The target is an ASCH domain-containing protein from Novosphingobium.

Target sequence: MKALTVHQPFASLIMAGAKPYEFRSWRPHAAMIGQRVVIHASSRKISKPLAADLFVAVRDQALSSIVTATLDPAKALPVLARAWEPAGEPLPLSAGLGTVIIGQPIPAQEVADAPGLPLAEGEQDLWAWPMLDVQRWTQPAPESGAQRFWHWTRS

Starting binder sequence: MEKEELKKEIEEALEGYKKALEEEGLYSEEMPKGKRKGYKDYTPEQKEKLKDSLSNLIKLYRKEYDRR

Here is the predicted structure of the unmutated complex.
Amino acid sequence: MKALTVHQPFASLIMAGAKPYEFRSWRPHAAMIGQRVVIHASSRKISKPLAADLFVAVRDQALSSIVTATLDPAKALPVLARAWEPAGEPLPLSAGLGTVIIGQPIPAQEVADAPGLPLAEGEQDLWAWPMLDVQRWTQPAPESGAQRFWHWTRS
Amino acid sequence: MEKEELKKEIEEALEGYKKALEEEGLYSEEMPKGKRKGYKDYTPEQKEKLKDSLSNLIKLYRKEYDRR
């Protein structure tokens, strides 16, 4: 099984079912479409200013990016609150969180209509990868990550 | 805390937070969503005025995270 490394809080947002699309400037190889992959949280520490901006943007619908505009607020806000001010166990880092099926990538402009917001200049060349059939693990599986798709050996 | 009780507390905290935003001119029902400022664009004075209501709201959403 392959893995895809994602920065927090976005890895946990996918696993909460709050983030239906992963946005990348590149498409998965055709053989990866319809495949189950591990979503792996990177080692990158969560920026408190970023977590704050995301929480308020989603809470207040002050939406300036396709990423925040496509989040499900009810599912996203608890994750973002944990990311902004952890009061115990923080969001996991350097770990596999669960699995998704990668759907057919579509241009980011095709998903922009649902939130009613135009794409920002840096978003026009993005691909939206549907994150389908989310299966969250009860315990994160510690592992270091790699770029693009990499081979998941832990089970 | 039961799911229904937590939901009610979140709704009450949200009402207090919205009033604080309105007092700072950061929110109104008529304001277009694209015209609302993001948190990075709040002044330090605005952040201080919102601090208690926002902290309360964040605590409740963290409890929701732990419940799920």

Every structure and outcome below is a computed prediction, not a measurement.

## Trial 1: L14M+L54I

With L14M+L54I, the binder should come out behind the parent, which is the starting design. Met14 in binder helix 1 still packs against target Arg59, and Ile54 in helix 2 against target Trp84. The unchanged contacts do not explain the loss, and neither change can be singled out.

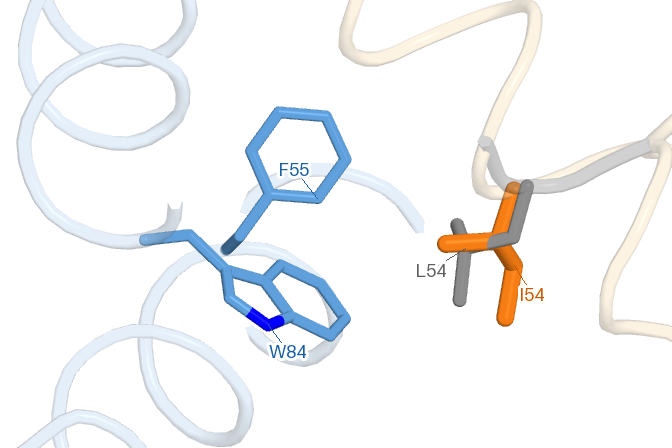
L54I beside target Phe55 and Trp84, with the old side chain gray, the new one orange and target residues blue. Only one of the repeated predictions is pictured each time, with dashes for its possible hydrogen bonds; a bond that most other predictions lack is treated as absent in the text.

## Trial 2: Y42I

The predicted verdict on Y42I is strongly detrimental. Binder loop residue Tyr42 only grazes target Val56 and Asp60, and isoleucine keeps no stable contact. A large aromatic ring may be needed to reach the target or support the loop.

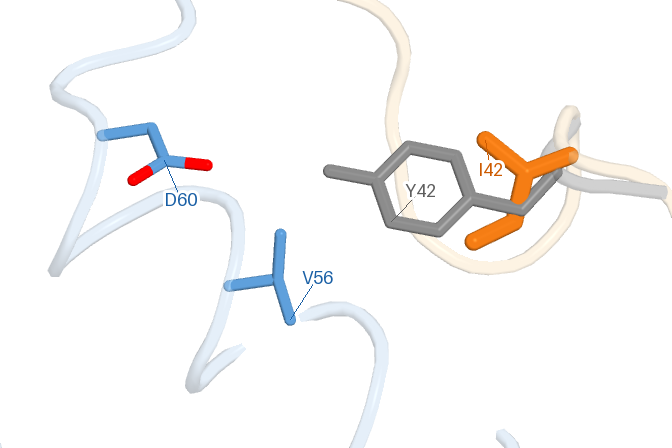
Y42I with target Val56 and Asp60.

## Trial 3: Y65E

As long as Y65E is included, the binder is expected to underperform the parent badly. Tyr65 in binder helix 2 lies against target Pro78, Val79, Arg82 and Leu91, whereas the variant cannot be placed reliably. A charged glutamate probably suits this largely nonpolar patch poorly.

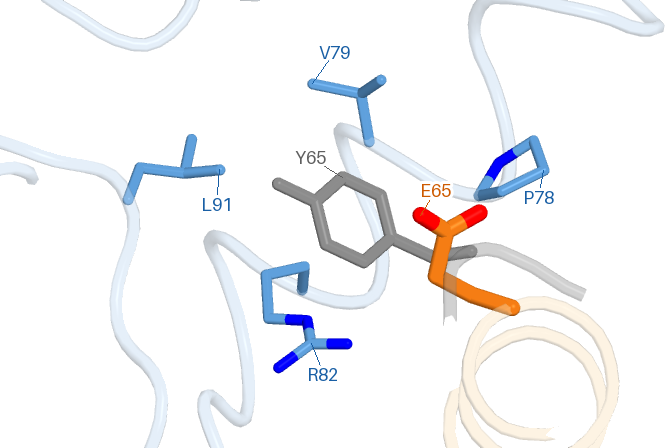
Y65E with target Pro78, Val79, Arg82 and Leu91.

## Trial 4: D66S

Were the binder to take on D66S, the predicted result would be a large loss of binding. Asp66 in binder helix 2 forms a salt bridge with target Arg82, which neutral serine cannot reproduce. That charge pair likely matters, although the variant's position on the target is uncertain.

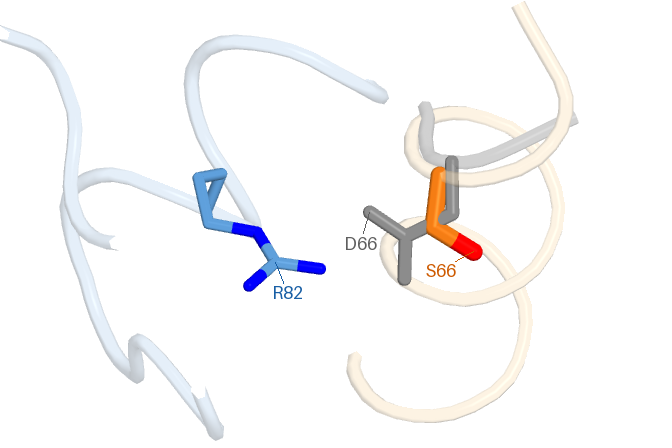
D66S with target Arg82, the variant overlaid on the parent's pose.

## Trial 5: Y39I

Bearing Y39I, the binder is predicted to bind much less strongly. Tyr39 in the binder loop packs against target Ala52, Val56 and Trp84. Isoleucine trades Trp84 for Asp53, and neighboring binder Lys40 loses its backbone hydrogen bond to target Asp53. The shorter, branched side chain may seat the loop less well.

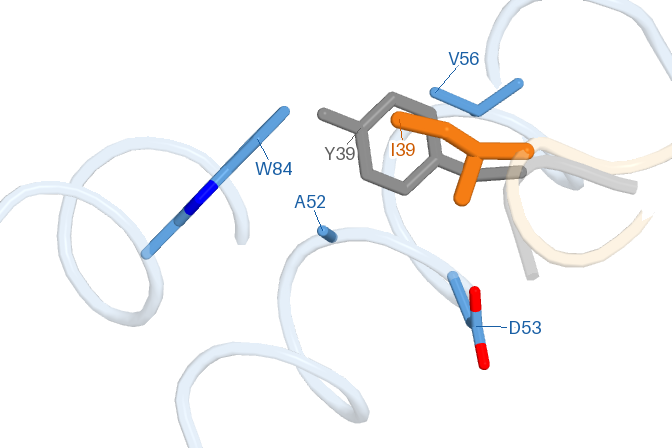
Y39I with target Ala52, Asp53, Val56 and Trp84.

## Trial 6: L57Y

Given L57Y, the variant is expected to fall far short of the parent. Leu57 in binder helix 2 rests against target Arg59, but no dependable binding arrangement emerges with tyrosine. Its larger ring may crowd the site.

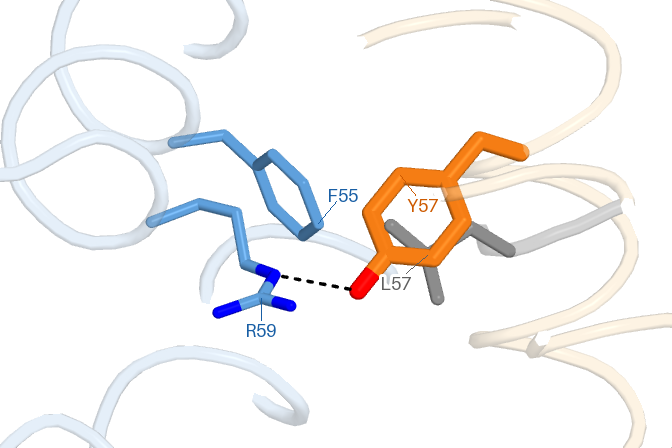
L57Y with target Phe55 and Arg59.

## Trial 7: R36Y+Y61K

If R36Y+Y61K is tested, it should come out far behind the parent. Binder loop residue Arg36 hydrogen-bonds to the backbone of target Asp60 and touches Ala62, while Tyr61 in helix 2 covers target Phe55, Leu77 and Pro78. The variant's placement is unreliable. Either losing arginine's hydrogen bond or putting a charge on a hydrophobic patch could be responsible.

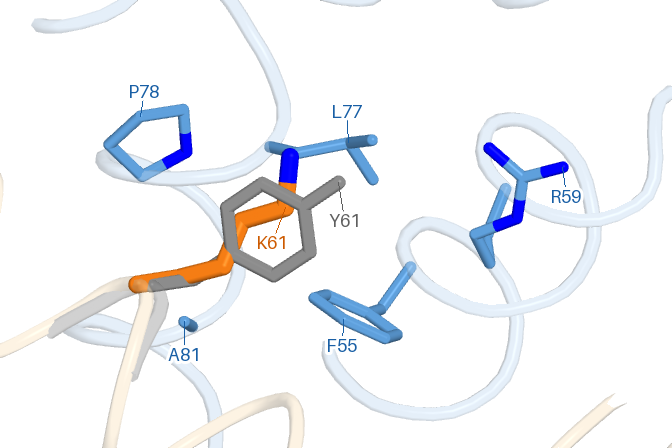
Y61K with target Phe55, Arg59, Leu77, Pro78 and Ala81, the variant overlaid on the parent's pose.

## Trial 8: K18A+K37R

The model rates K18A+K37R as inconsequential. Ala18 removes a positive charge in binder helix 1 near the likewise positive target Arg59, but makes no lasting contact. Binder loop position 37 only brushes target Ala62 with either side chain. Both positions appear peripheral, and the parent is retained.

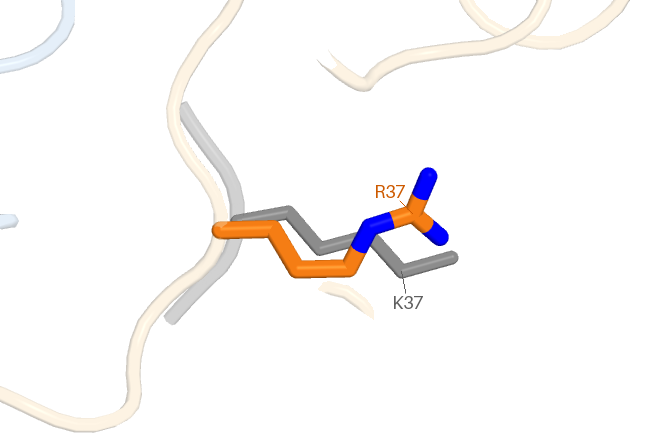
K37R, with no target residue close enough to show.

## Trial 9: K37R+D66S

With K37R+D66S in place, the binder is predicted to underperform the parent. Binder Arg37 again only skims target Ala62, while Ser66 replaces the salt bridge to target Arg82 with a hydrogen bond. Both Ser66 variants lose ground, suggesting a preference for negative charge here. The contacts do not explain why this loss is smaller than with D66S alone.

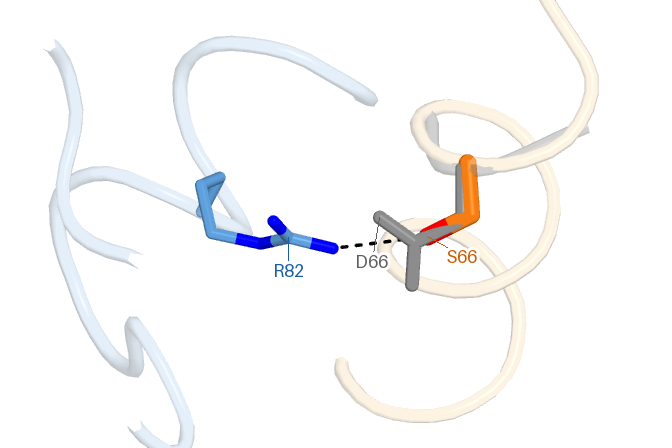
D66S with target Arg82.

## Trial 10: I58A+E64L

Were the binder to adopt I58A+E64L, the predicted result would be improved binding. In binder helix 2, Ala58 keeps isoleucine's contacts with target Phe55 and Trp84 but gives up Ala81 and Glu85. Leu64 packs against target Pro78, as glutamate did. Binder Arg62 gains a hydrogen bond to the backbone of target Ala81. In the binder loop, Lys33 loses its hydrogen bond to target Gln61, and Lys40 and Tyr39 stop packing against target Asp53 and Trp84, respectively.

Alanine may let the helix settle closer, and leucine may better match the nonpolar proline ring, but their contributions cannot be separated. This variant becomes the parent.

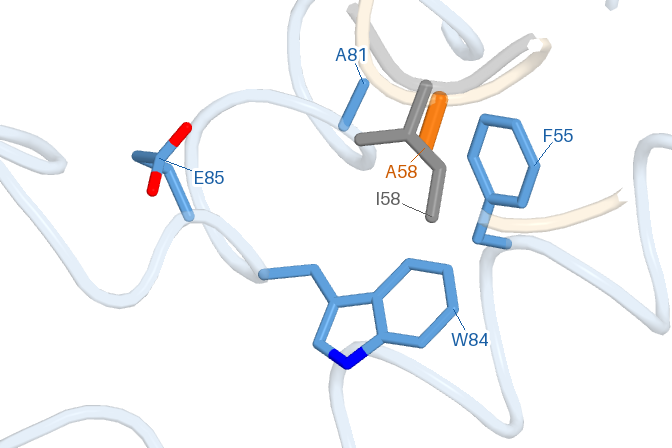
I58A with target Phe55, Ala81, Trp84 and Glu85.

## Trial 11: R68F

Carrying R68F, the binder is modelled as binding much less strongly. The binder's terminal Arg68 sits near the like-charged target Arg136, whereas phenylalanine packs against target Pro78. Binder Lys40 regains contact with target Asp53, but binder Arg62 loses both its packing and its hydrogen bond with target Ala81. Disturbing helix 2 may cost more than relieving the repulsion gains.

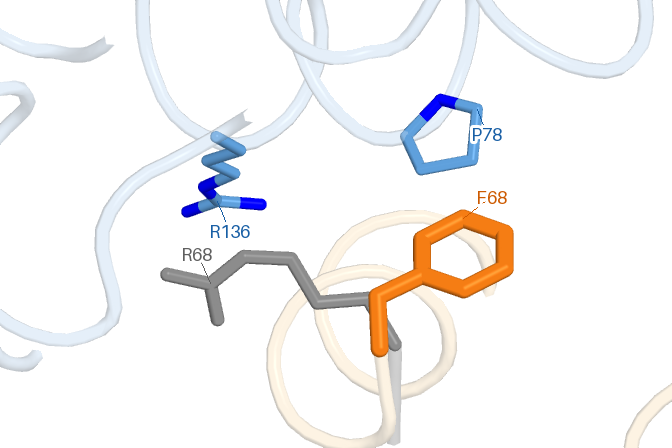
R68F with target Pro78 and Arg136.

## Trial 12: S53I

Given S53I, the variant is expected to fall short of the parent. Neither side chain at this position in binder helix 2 holds a contact with the target, but adjacent binder Leu54 loses its packing against target Phe55. The effect is probably indirect, perhaps through added bulk within the binder.

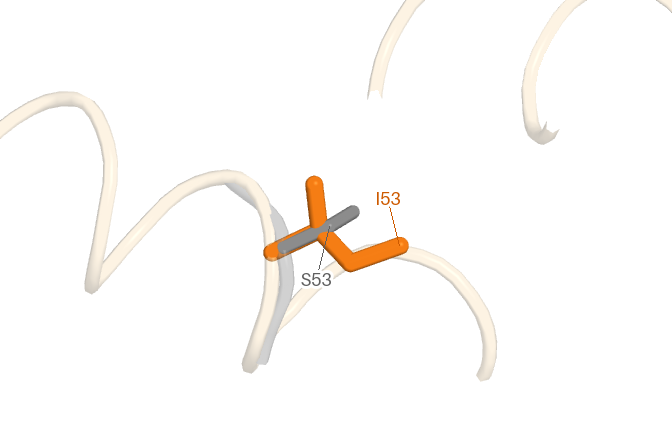
S53I, with no target residue close enough to show.

## Trial 13: K33P

If tested, K33P should finish far behind the parent. Binder loop residue Lys33 packs against target Gln61 and Leu63 and shares a backbone-to-backbone hydrogen bond with Leu63. The variant has no trustworthy placement. Proline restricts the backbone and lacks an amide hydrogen, either of which could disrupt this pairing.

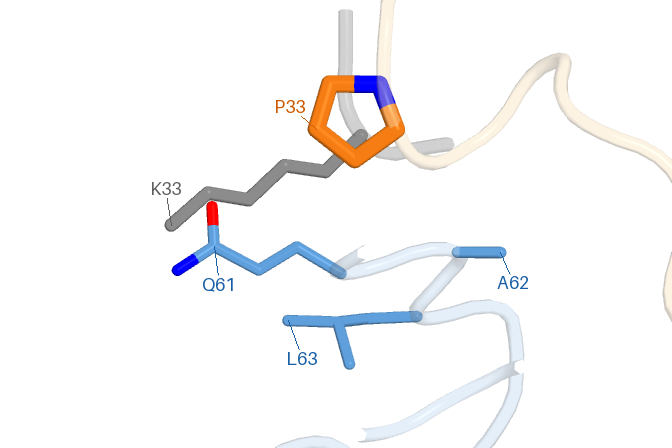
K33P with target Gln61, Ala62 and Leu63.

## Trial 14: Y17L+Y61I

The computed verdict on Y17L+Y61I is strongly detrimental. Tyr17 in binder helix 1 packs against target Arg59 and Asp60 and hydrogen-bonds to Asp60, whereas leucine touches only target Val56. Binder Ile61 keeps tyrosine's partners and adds target Ala81.

The binder shifts: its Tyr39 leaves target Val56 for Pro49 and Asp53, and its Arg36 loses the hydrogen bond to target Asp60. Losing the hydrogen bonds at Asp60 is a plausible cause, though neither change is isolated.

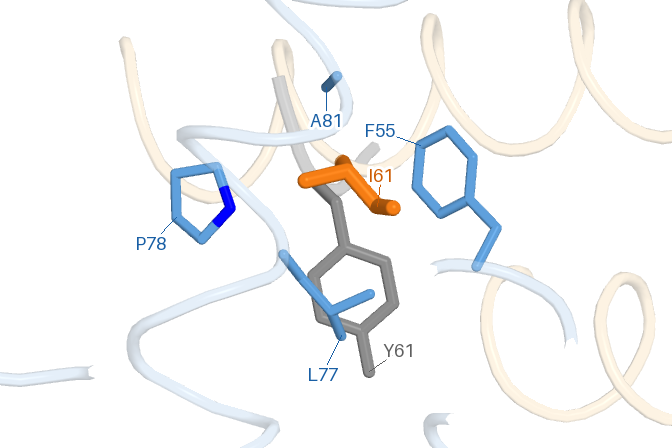
Y61I with target Phe55, Leu77, Pro78 and Ala81.

## Trial 15: Y42W

As long as Y42W is included, the binder is predicted to outbind the parent. Tryptophan in the binder loop packs against target Val56, which tyrosine only grazed. Together with the loss on Y42I, this suggests that the position rewards a broad aromatic surface rather than hydrophobicity alone. This variant becomes the parent.

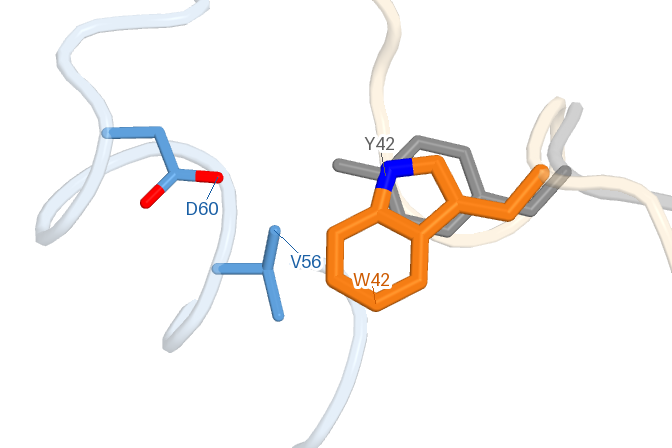
Y42W with target Val56 and Asp60.

## Trial 16: L64N

Were the binder to take on L64N, a large loss of binding would be expected. Polar asparagine gives up leucine's packing against target Pro78, and the binder shifts. Its Tyr17 stops packing against target Arg59, and its Arg62 loses its hold on target Ala81. Contact with Pro78 therefore seems to help position helix 2.

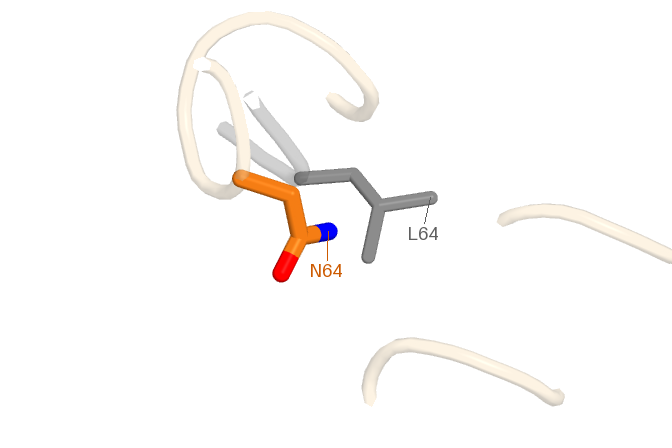
L64N, with the parent overlaid on the new pose and no target residue close enough to show.

## Final design and target preferences

The best design carries Y42W+I58A+E64L. It has a confidently modelled interface and is predicted to bind far better than the start.

Final binder sequence: MEKEELKKEIEEALEGYKKALEEEGLYSEEMPKGKRKGYKDWTPEQKEKLKDSLSNLAKLYRKLYDRR

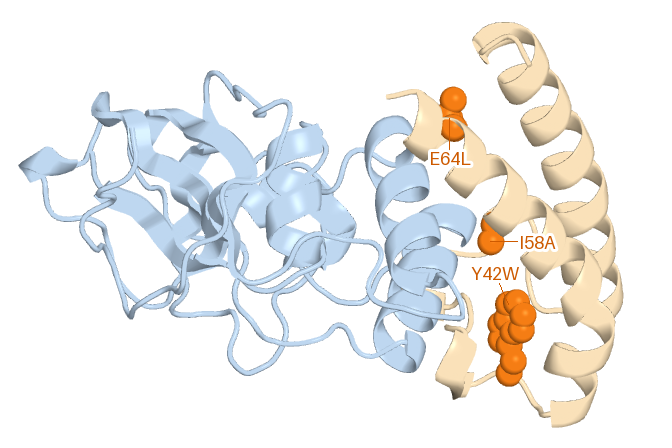
The final complex, with the target pale blue, the binder pale orange and side chains that differ from the start as orange spheres.

Along binder helix 2, the predictions favor nonpolar packing over target Phe55, Pro78 and Trp84: tyrosines at 61 and 65, leucine at 54, and Ala58 paired with Leu64. Binder Leu57 rests against target Arg59, while binder Asp66 and Arg62 supply opposite charges for target Arg82 and Glu85.

In the binder loop, they favor aromatic rings at 39 and 42 against target Val56, with tryptophan the best tested at 42. The favored designs also keep hydrogen bonds from binder Tyr17 and Arg36 to target Asp60, and backbone pairing between binder Lys33 and target Leu63.

The predictions disfavor proline at binder position 33, isoleucine at 39, 42 or 53, tyrosine at 57, asparagine at 64, glutamate at 65 and serine at 66. Removing nearby like charges, at 18 or 68, brings no predicted gain in the variants tried.